Q: The target is a DNA-binding transcriptional regulator.

Target sequence: MNLSKFTDYALRTSLYLAAQEDRLVSISEIAAAHRVPQSSVMKVVNLLVDGGFLASTRGRAGGVRLAKPATDLRVGDIARYMEGDTPLVDCTSCVIQGACGLVRGLYEAKDAFYASLNRFTLAEAVRAHPRTVDILLGRAAVGAAKGAERAES

Starting minibinder: DDDEEYKELYKELMNGIINIMEMLEEMLERLKKSGDKKKNKKLMKLIEEMMDDMEDLFYDIMDDYEENQ

A model of the two together, with the target as the first chain:
């Protein structure tokens, strides 16, 4: 079972924002911290705001934040939202569609996957490994220093 | 009706902004690979400024849509 690239990016974005709850964070900062394209972060932010997980604020000092406290946001809810109603197996062309004994088991496995992720809030995920915050902030600082260096030249 | 058309135009505009950002990122990568970093430095800076502008536009349009809901 593979989560989509954009679900992965959405979880990484949400984790970074959970580490930075006290300020707005720019998309460029998130992209630098995780070394992913800004356009990919924009795509997941667009979807996550639509889903009620993130909020944005306009202006040149604008950015994004969690729509709810990190203690109220669960990892599995974000992952399920980003994955949508995608089944584990494509049954649309199957000869035994509607009579397949495997469908129930596949549905239950999918639910168990998200239930397992939902044992963690974003706040807990951030605190589970203390080096996570230090690593992300260090990469964001390197990205910001490069930006400032370019602006001075 | 009118609300549905406004929502569709908003979604198209947001996707358009994201697509433009993707194109700018691709152009920036091409310039990094072209080998002459001094020659390309000014153009790369202009592209980065355009990327910053697209990010600002992204926030502005998203907030405007949310305020009108």
């Amino acid at each position: 079972m593979n989560l989509s690239k954009f679900t992965d990016y959405a979880l990484r974005t949400s984790l970074y924002l959970a580490a930075q709850e006290d300020r707005l964070v720019s998309i460029s900062e998130i992209a630098a911290a995780h070394r992913v394209p800004q356009s990919s972060v924009m795509k997941v932010v667009n979807l996550l705001v639509d889903g009620g997980f993130l909020a944005s604020t306009r202006g040149r000092a604008g950015g994004v934040r969690l729509a709810k406290p990190a203690t109220d946001l669960r990892v599995g809810d974000i992952a399920r939202y980003m994955e949508g109603d995608t089944p584990l197996v494509d049954c649309t062309s199957c000869v035994i569609q509607g009579a397949c004994g495997l469908v129930r088991g596949l549905y239950e496995a999918k639910d168990a996957f998200y239930a397992s992720l939902n044992r963690f809030t974003l706040a807990e995920a951030v605190r589970a490994h203390p080096r996570t915050v230090d690593i992300l902030l260090g990469r964001a600082a390197v990205g910001a220093a490069k930006g400032a260096e370019r602006a001075e030249s | 009706d009118d609300d549905e058309e406004y929502k569709e135009l908003y979604k198209e505009l947001m996707n358009g902004i994201i697509n433009i950002m993707e194109m700018l990122e691709e152009m920036l990568e091409r310039l990094k690979k072209s080998g002459d970093k001094k020659k390309n430095k000014k153009l790369m800076k202009l592209i980065e400024e355009m990327m910053d502008d697209m990010e600002d536009l992204f926030y502005d349009i998203m907030d405007d849509y949310e305020e009108n809901q």

A: All structures and binding effects here are computed predictions, not experimental measurements.

Q: What does K to H at position 41, in the binder's second helix, do?

A: Predicted affinity is essentially unchanged. Neither side chain makes a lasting contact with the target, so the starting sequence remains the working design.

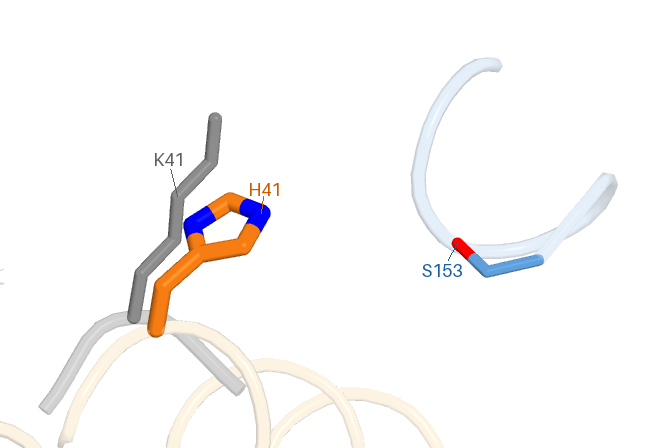
K to H at position 41 beside target S153, with the old side chain gray, the new one orange and target residues blue. Dashes in these pictures mark polar contacts in a single prediction; the discussion ignores those that don't recur across predictions.

Q: And F to Y at position 58, in the same helix?

A: Predicted affinity falls. Binder F58 rests against target I27, M42, V45 and N46. Tyrosine keeps most of that packing and hydrogen bonds to the backbone of M42 and N46. Burying its hydroxyl in this largely nonpolar patch may cost more than those bonds repay, so F58 stays.

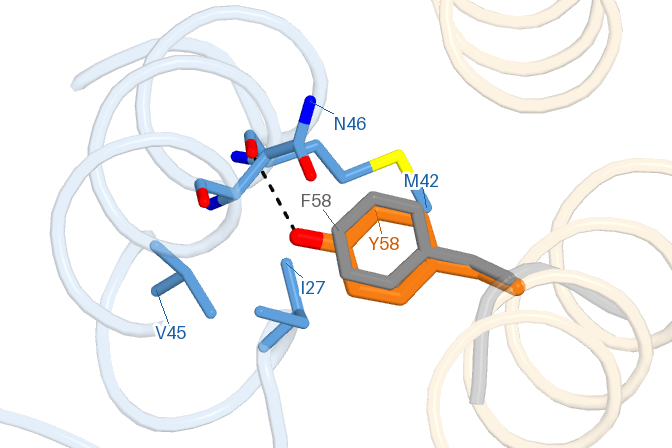
F to Y at position 58, with target I27, M42, V45 and N46.

Q: What about I to V at position 18, in the first helix?

A: This lowers predicted affinity and is dropped. Binder I18 lies against target M42 and K43, while valine touches both and also S39. The contacts alone don't explain the loss, though the smaller side chain may fill the space less well.

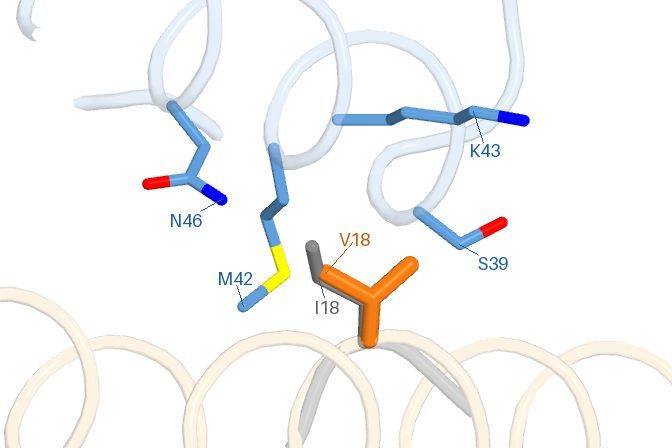
I to V at position 18, with target S39, M42, K43 and N46.

Q: How does E to D at position 66, late in the second helix, fare?

A: Predicted affinity holds steady. Glutamate only grazes target V49 and S56, and aspartate grazes just V49, so there seems little to lose. E66 stays.

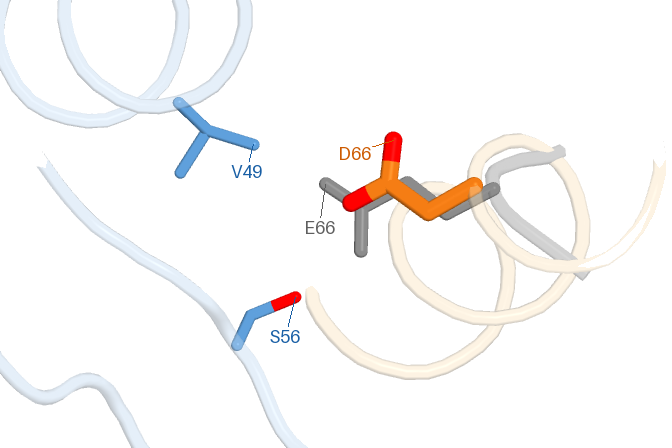
E to D at position 66, with target V49 and S56.

Q: What happens with K to Q at position 11, in the first helix?

A: Predicted affinity rises, and this mutant becomes the working design. Lysine has no stable partner on the target, whereas glutamine's neutral amide hydrogen bonds to target N46. Binder K7 also gains a salt bridge to target D50, and binder I18 meets target S39, so the benefit may extend along the helix.

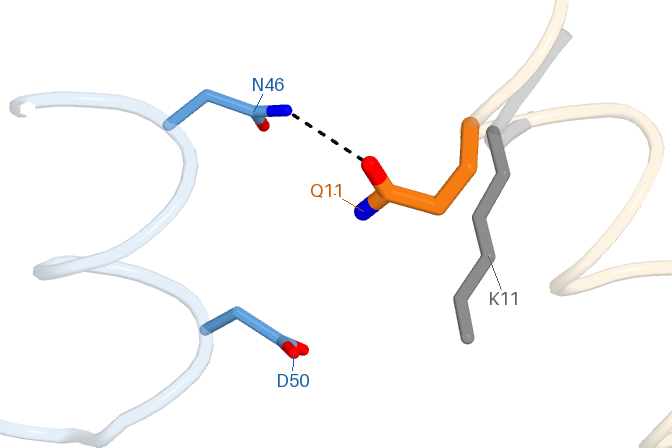
K to Q at position 11, with target N46 and D50.

Q: And F to H at position 58?

A: Predicted affinity falls sharply, so F58 is retained. Histidine touches target M42 and V45 and hydrogen bonds to the M42 backbone, but gives up phenylalanine's contacts with I27 and N46. Binder M21 also loses target Q38. Together with the tyrosine mutant, this suggests that the site prefers a nonpolar ring to added hydrogen bonds.

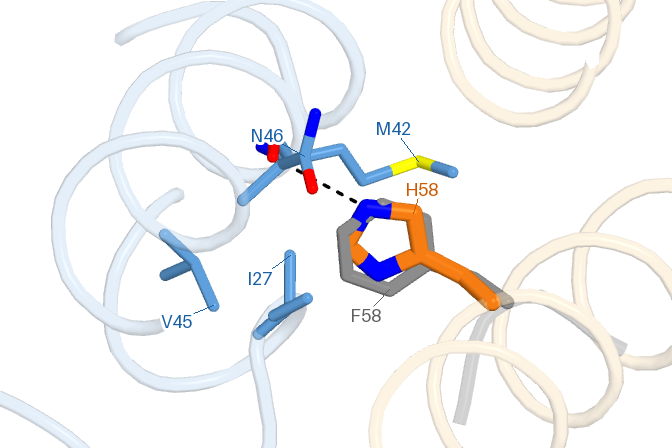
F to H at position 58, with target I27, M42, V45 and N46.

Q: What does E to P at position 25, in the first helix, do?

A: It lowers predicted affinity and is set aside. Binder E25 fits against target P37, Q38 and S39, hydrogen bonding to the backbone of Q38 and S39 and to the S39 side chain. Proline loses all of this and may also distort the helix.

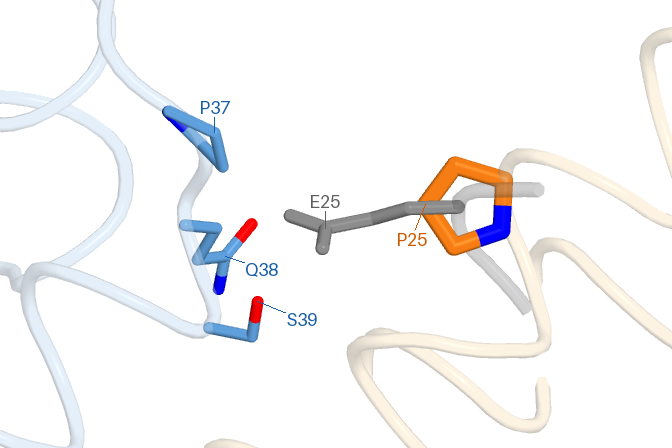
E to P at position 25, with target P37, Q38 and S39.

Q: How about M to R at position 21, a turn earlier?

A: There is a large fall in predicted affinity, so M21 stays. Arginine keeps methionine's contacts with target Q38, S39 and M42 and adds a hydrogen bond to Q38, while binder E25 loses target P37. A bulky, charged side chain probably sits poorly beside the target's nonpolar M42.

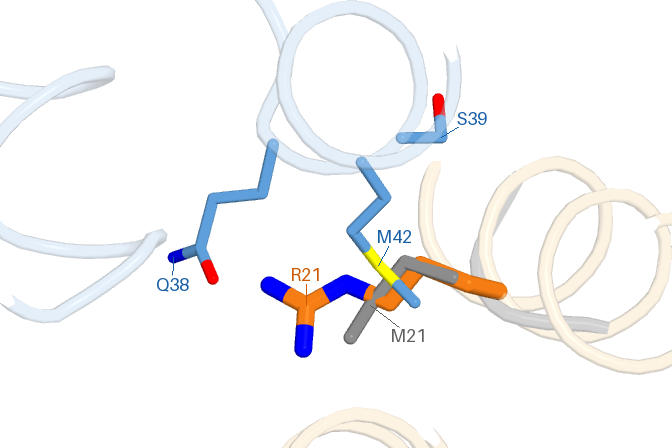
M to R at position 21, with target Q38, S39 and M42.

Q: And next door, E to M at position 22?

A: Predicted affinity is about the same, and the edit is not kept. Either side chain merely brushes target S39, which suggests a peripheral position.

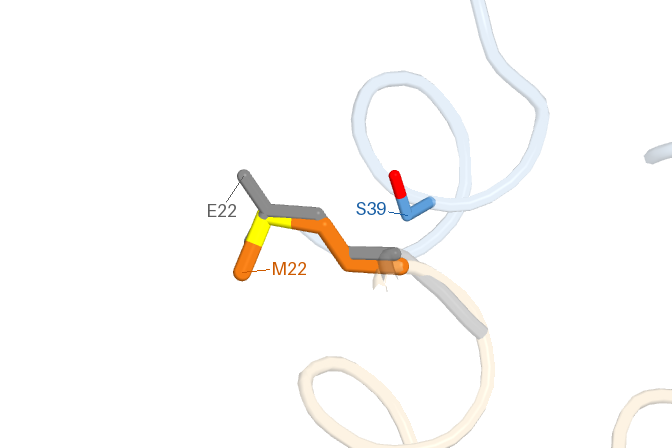
E to M at position 22, with target S39.

Q: What comes of D to E at position 60, in the second helix?

A: Predicted affinity stays level. Aspartate skims target R58 and G59, while the longer glutamate lies against R58 and forms a salt bridge. Competition from water may leave that pairing little net value. D60 remains.

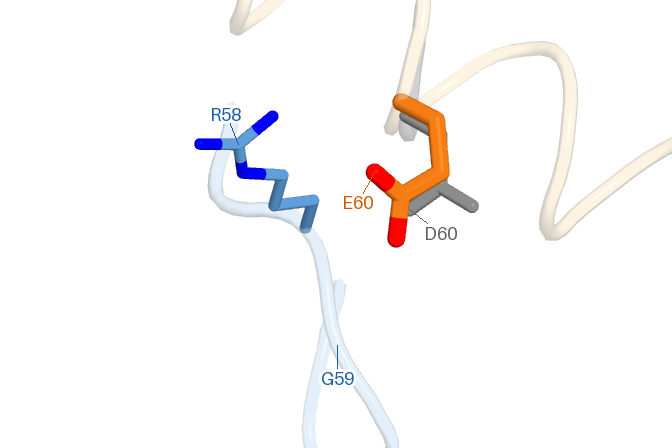
D to E at position 60, with target R58 and G59.

Q: And D to E at position 56, a turn earlier?

A: Predicted affinity rises, and the edit joins Q11 in the working design. Aspartate makes no persistent contact, but glutamate reaches target G59 and R60, with a salt bridge to R60 and a hydrogen bond to its backbone. Binder D60 also gains a hydrogen bond to the target's G59 backbone. The extra methylene seems to bring the acid within reach of this basic loop.

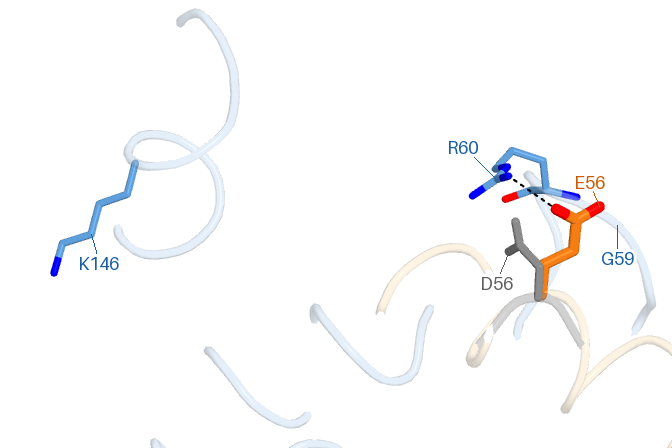
D to E at position 56, with target G59, R60 and K146.

Q: What about E to D at position 25?

A: Predicted affinity falls, so E25 stays. Aspartate preserves the hydrogen bonds to target S39, but loses the bond to the Q38 backbone and the packing against P37 and Q38. With charge unchanged, reach is the likely difference.

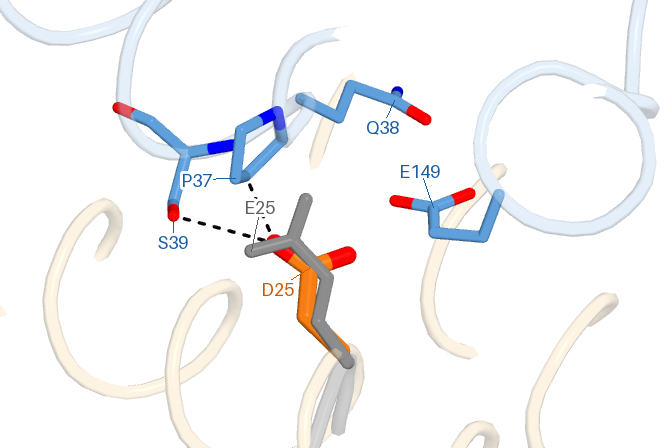
E to D at position 25, with target P37, Q38, S39 and E149.

Q: How does M to F at position 62, in the second helix, fare?

A: Predicted affinity falls steeply, and the edit is discarded. Both residues touch target V45, N46, V49 and S56, but binder I18 loses target S39 and binder E66 loses target V49. A rigid ring may shift the binder where flexible methionine adapts to the surface.

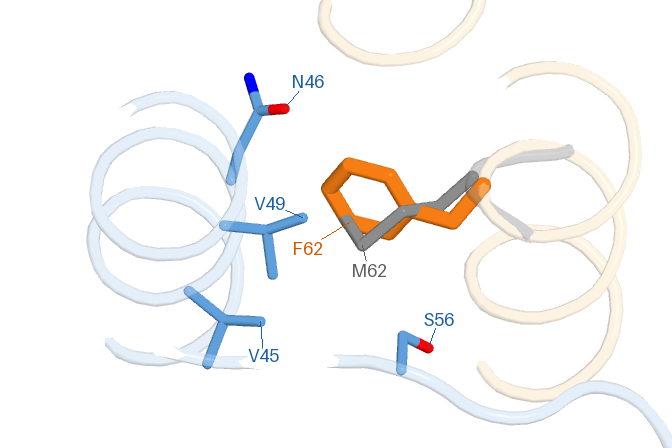
M to F at position 62, with target V45, N46, V49 and S56.

Q: And K to Y at position 7, early in the first helix?

A: There is no clear change in predicted affinity. The salt bridge to target D50 gives way to a hydrogen bond and packing with the same residue, apparently an even trade. K7 stays.

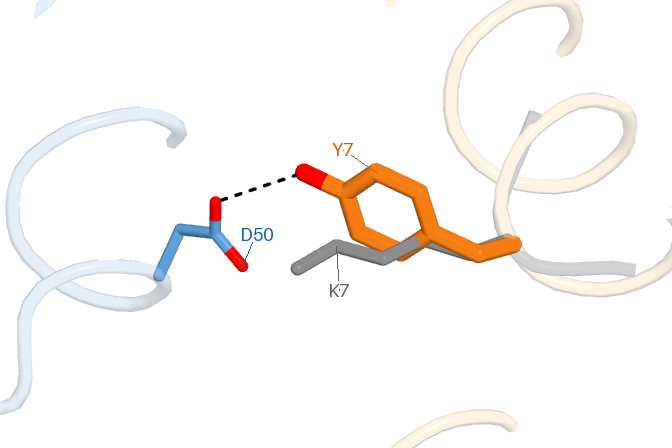
K to Y at position 7, with target D50.

Q: What does K to A at position 37, in the second helix, do?

A: Predicted affinity hardly moves. Neither residue engages the target steadily, and the working design keeps its lysine.

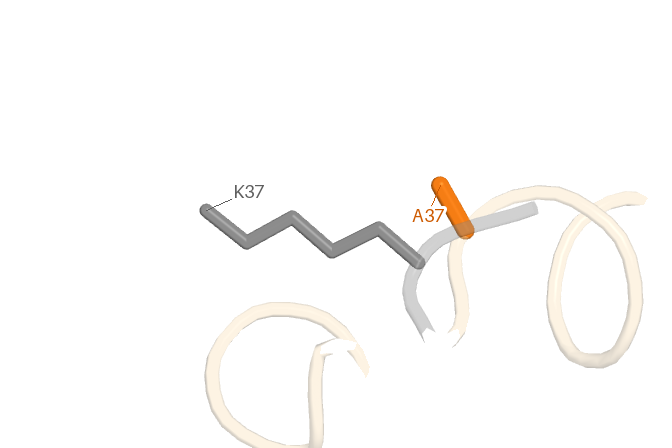
K to A at position 37, with no target residue close enough to draw.

Q: What about D to A at position 63, further along that helix?

A: This leaves predicted affinity much as it is, so D63 stays. Aspartate touches target T57 and forms a salt bridge with R58. Alanine loses both interactions but still touches R58, and its backbone hydrogen bonds to target S56. Meanwhile, target N46 gains binder M14 and loses binder M62. These changes may offset one another.

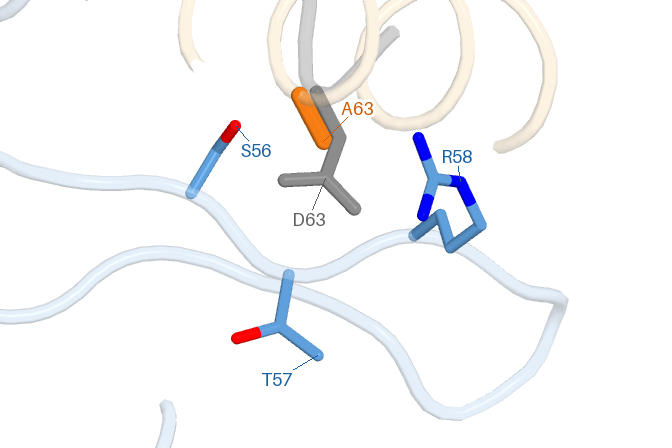
D to A at position 63, with target S56, T57 and R58.

Q: Which design is best overall?

A: The working design with K to Q at position 11 and D to E at position 56. Its predicted affinity exceeds that of the start, and its interface is modelled with confidence.

Final sequence: DDDEEYKELYQELMNGIINIMEMLEEMLERLKKSGDKKKNKKLMKLIEEMMDDMEELFYDIMDDYEENQ

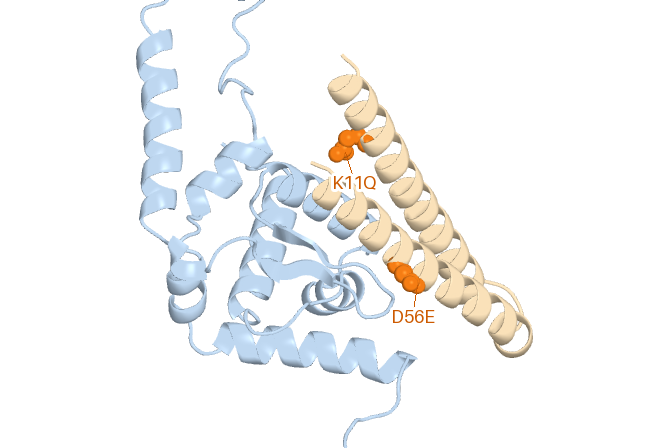
The final complex, with the target pale blue, the binder pale orange and the changed side chains Q11 and E56 as orange spheres.

Q: What does this target want from a binder?

A: The predictions favor a nonpolar core of binder I18, M21, F58 and M62 against the target helix bearing M42, V45 and V49. Isoleucine is preferred at 18, an unsubstituted phenyl ring at 58, and flexible methionine at 21 and 62. Binder E55 and Y59 hydrogen bond to the backbone of target I27, though no mutant tests them.

Around that core, the predictions favor polar side chains with suitable reach: glutamine at 11 for target N46, glutamate at 25 for target Q38 and S39, and glutamate at 56 for target R60. They disfavor polar rings at 58, arginine at 21, phenylalanine at 62, proline at 25, and shortening at 18 or 25. Gaining or losing a salt bridge to target R58 makes little predicted difference, so a new contact alone does not ensure a better design.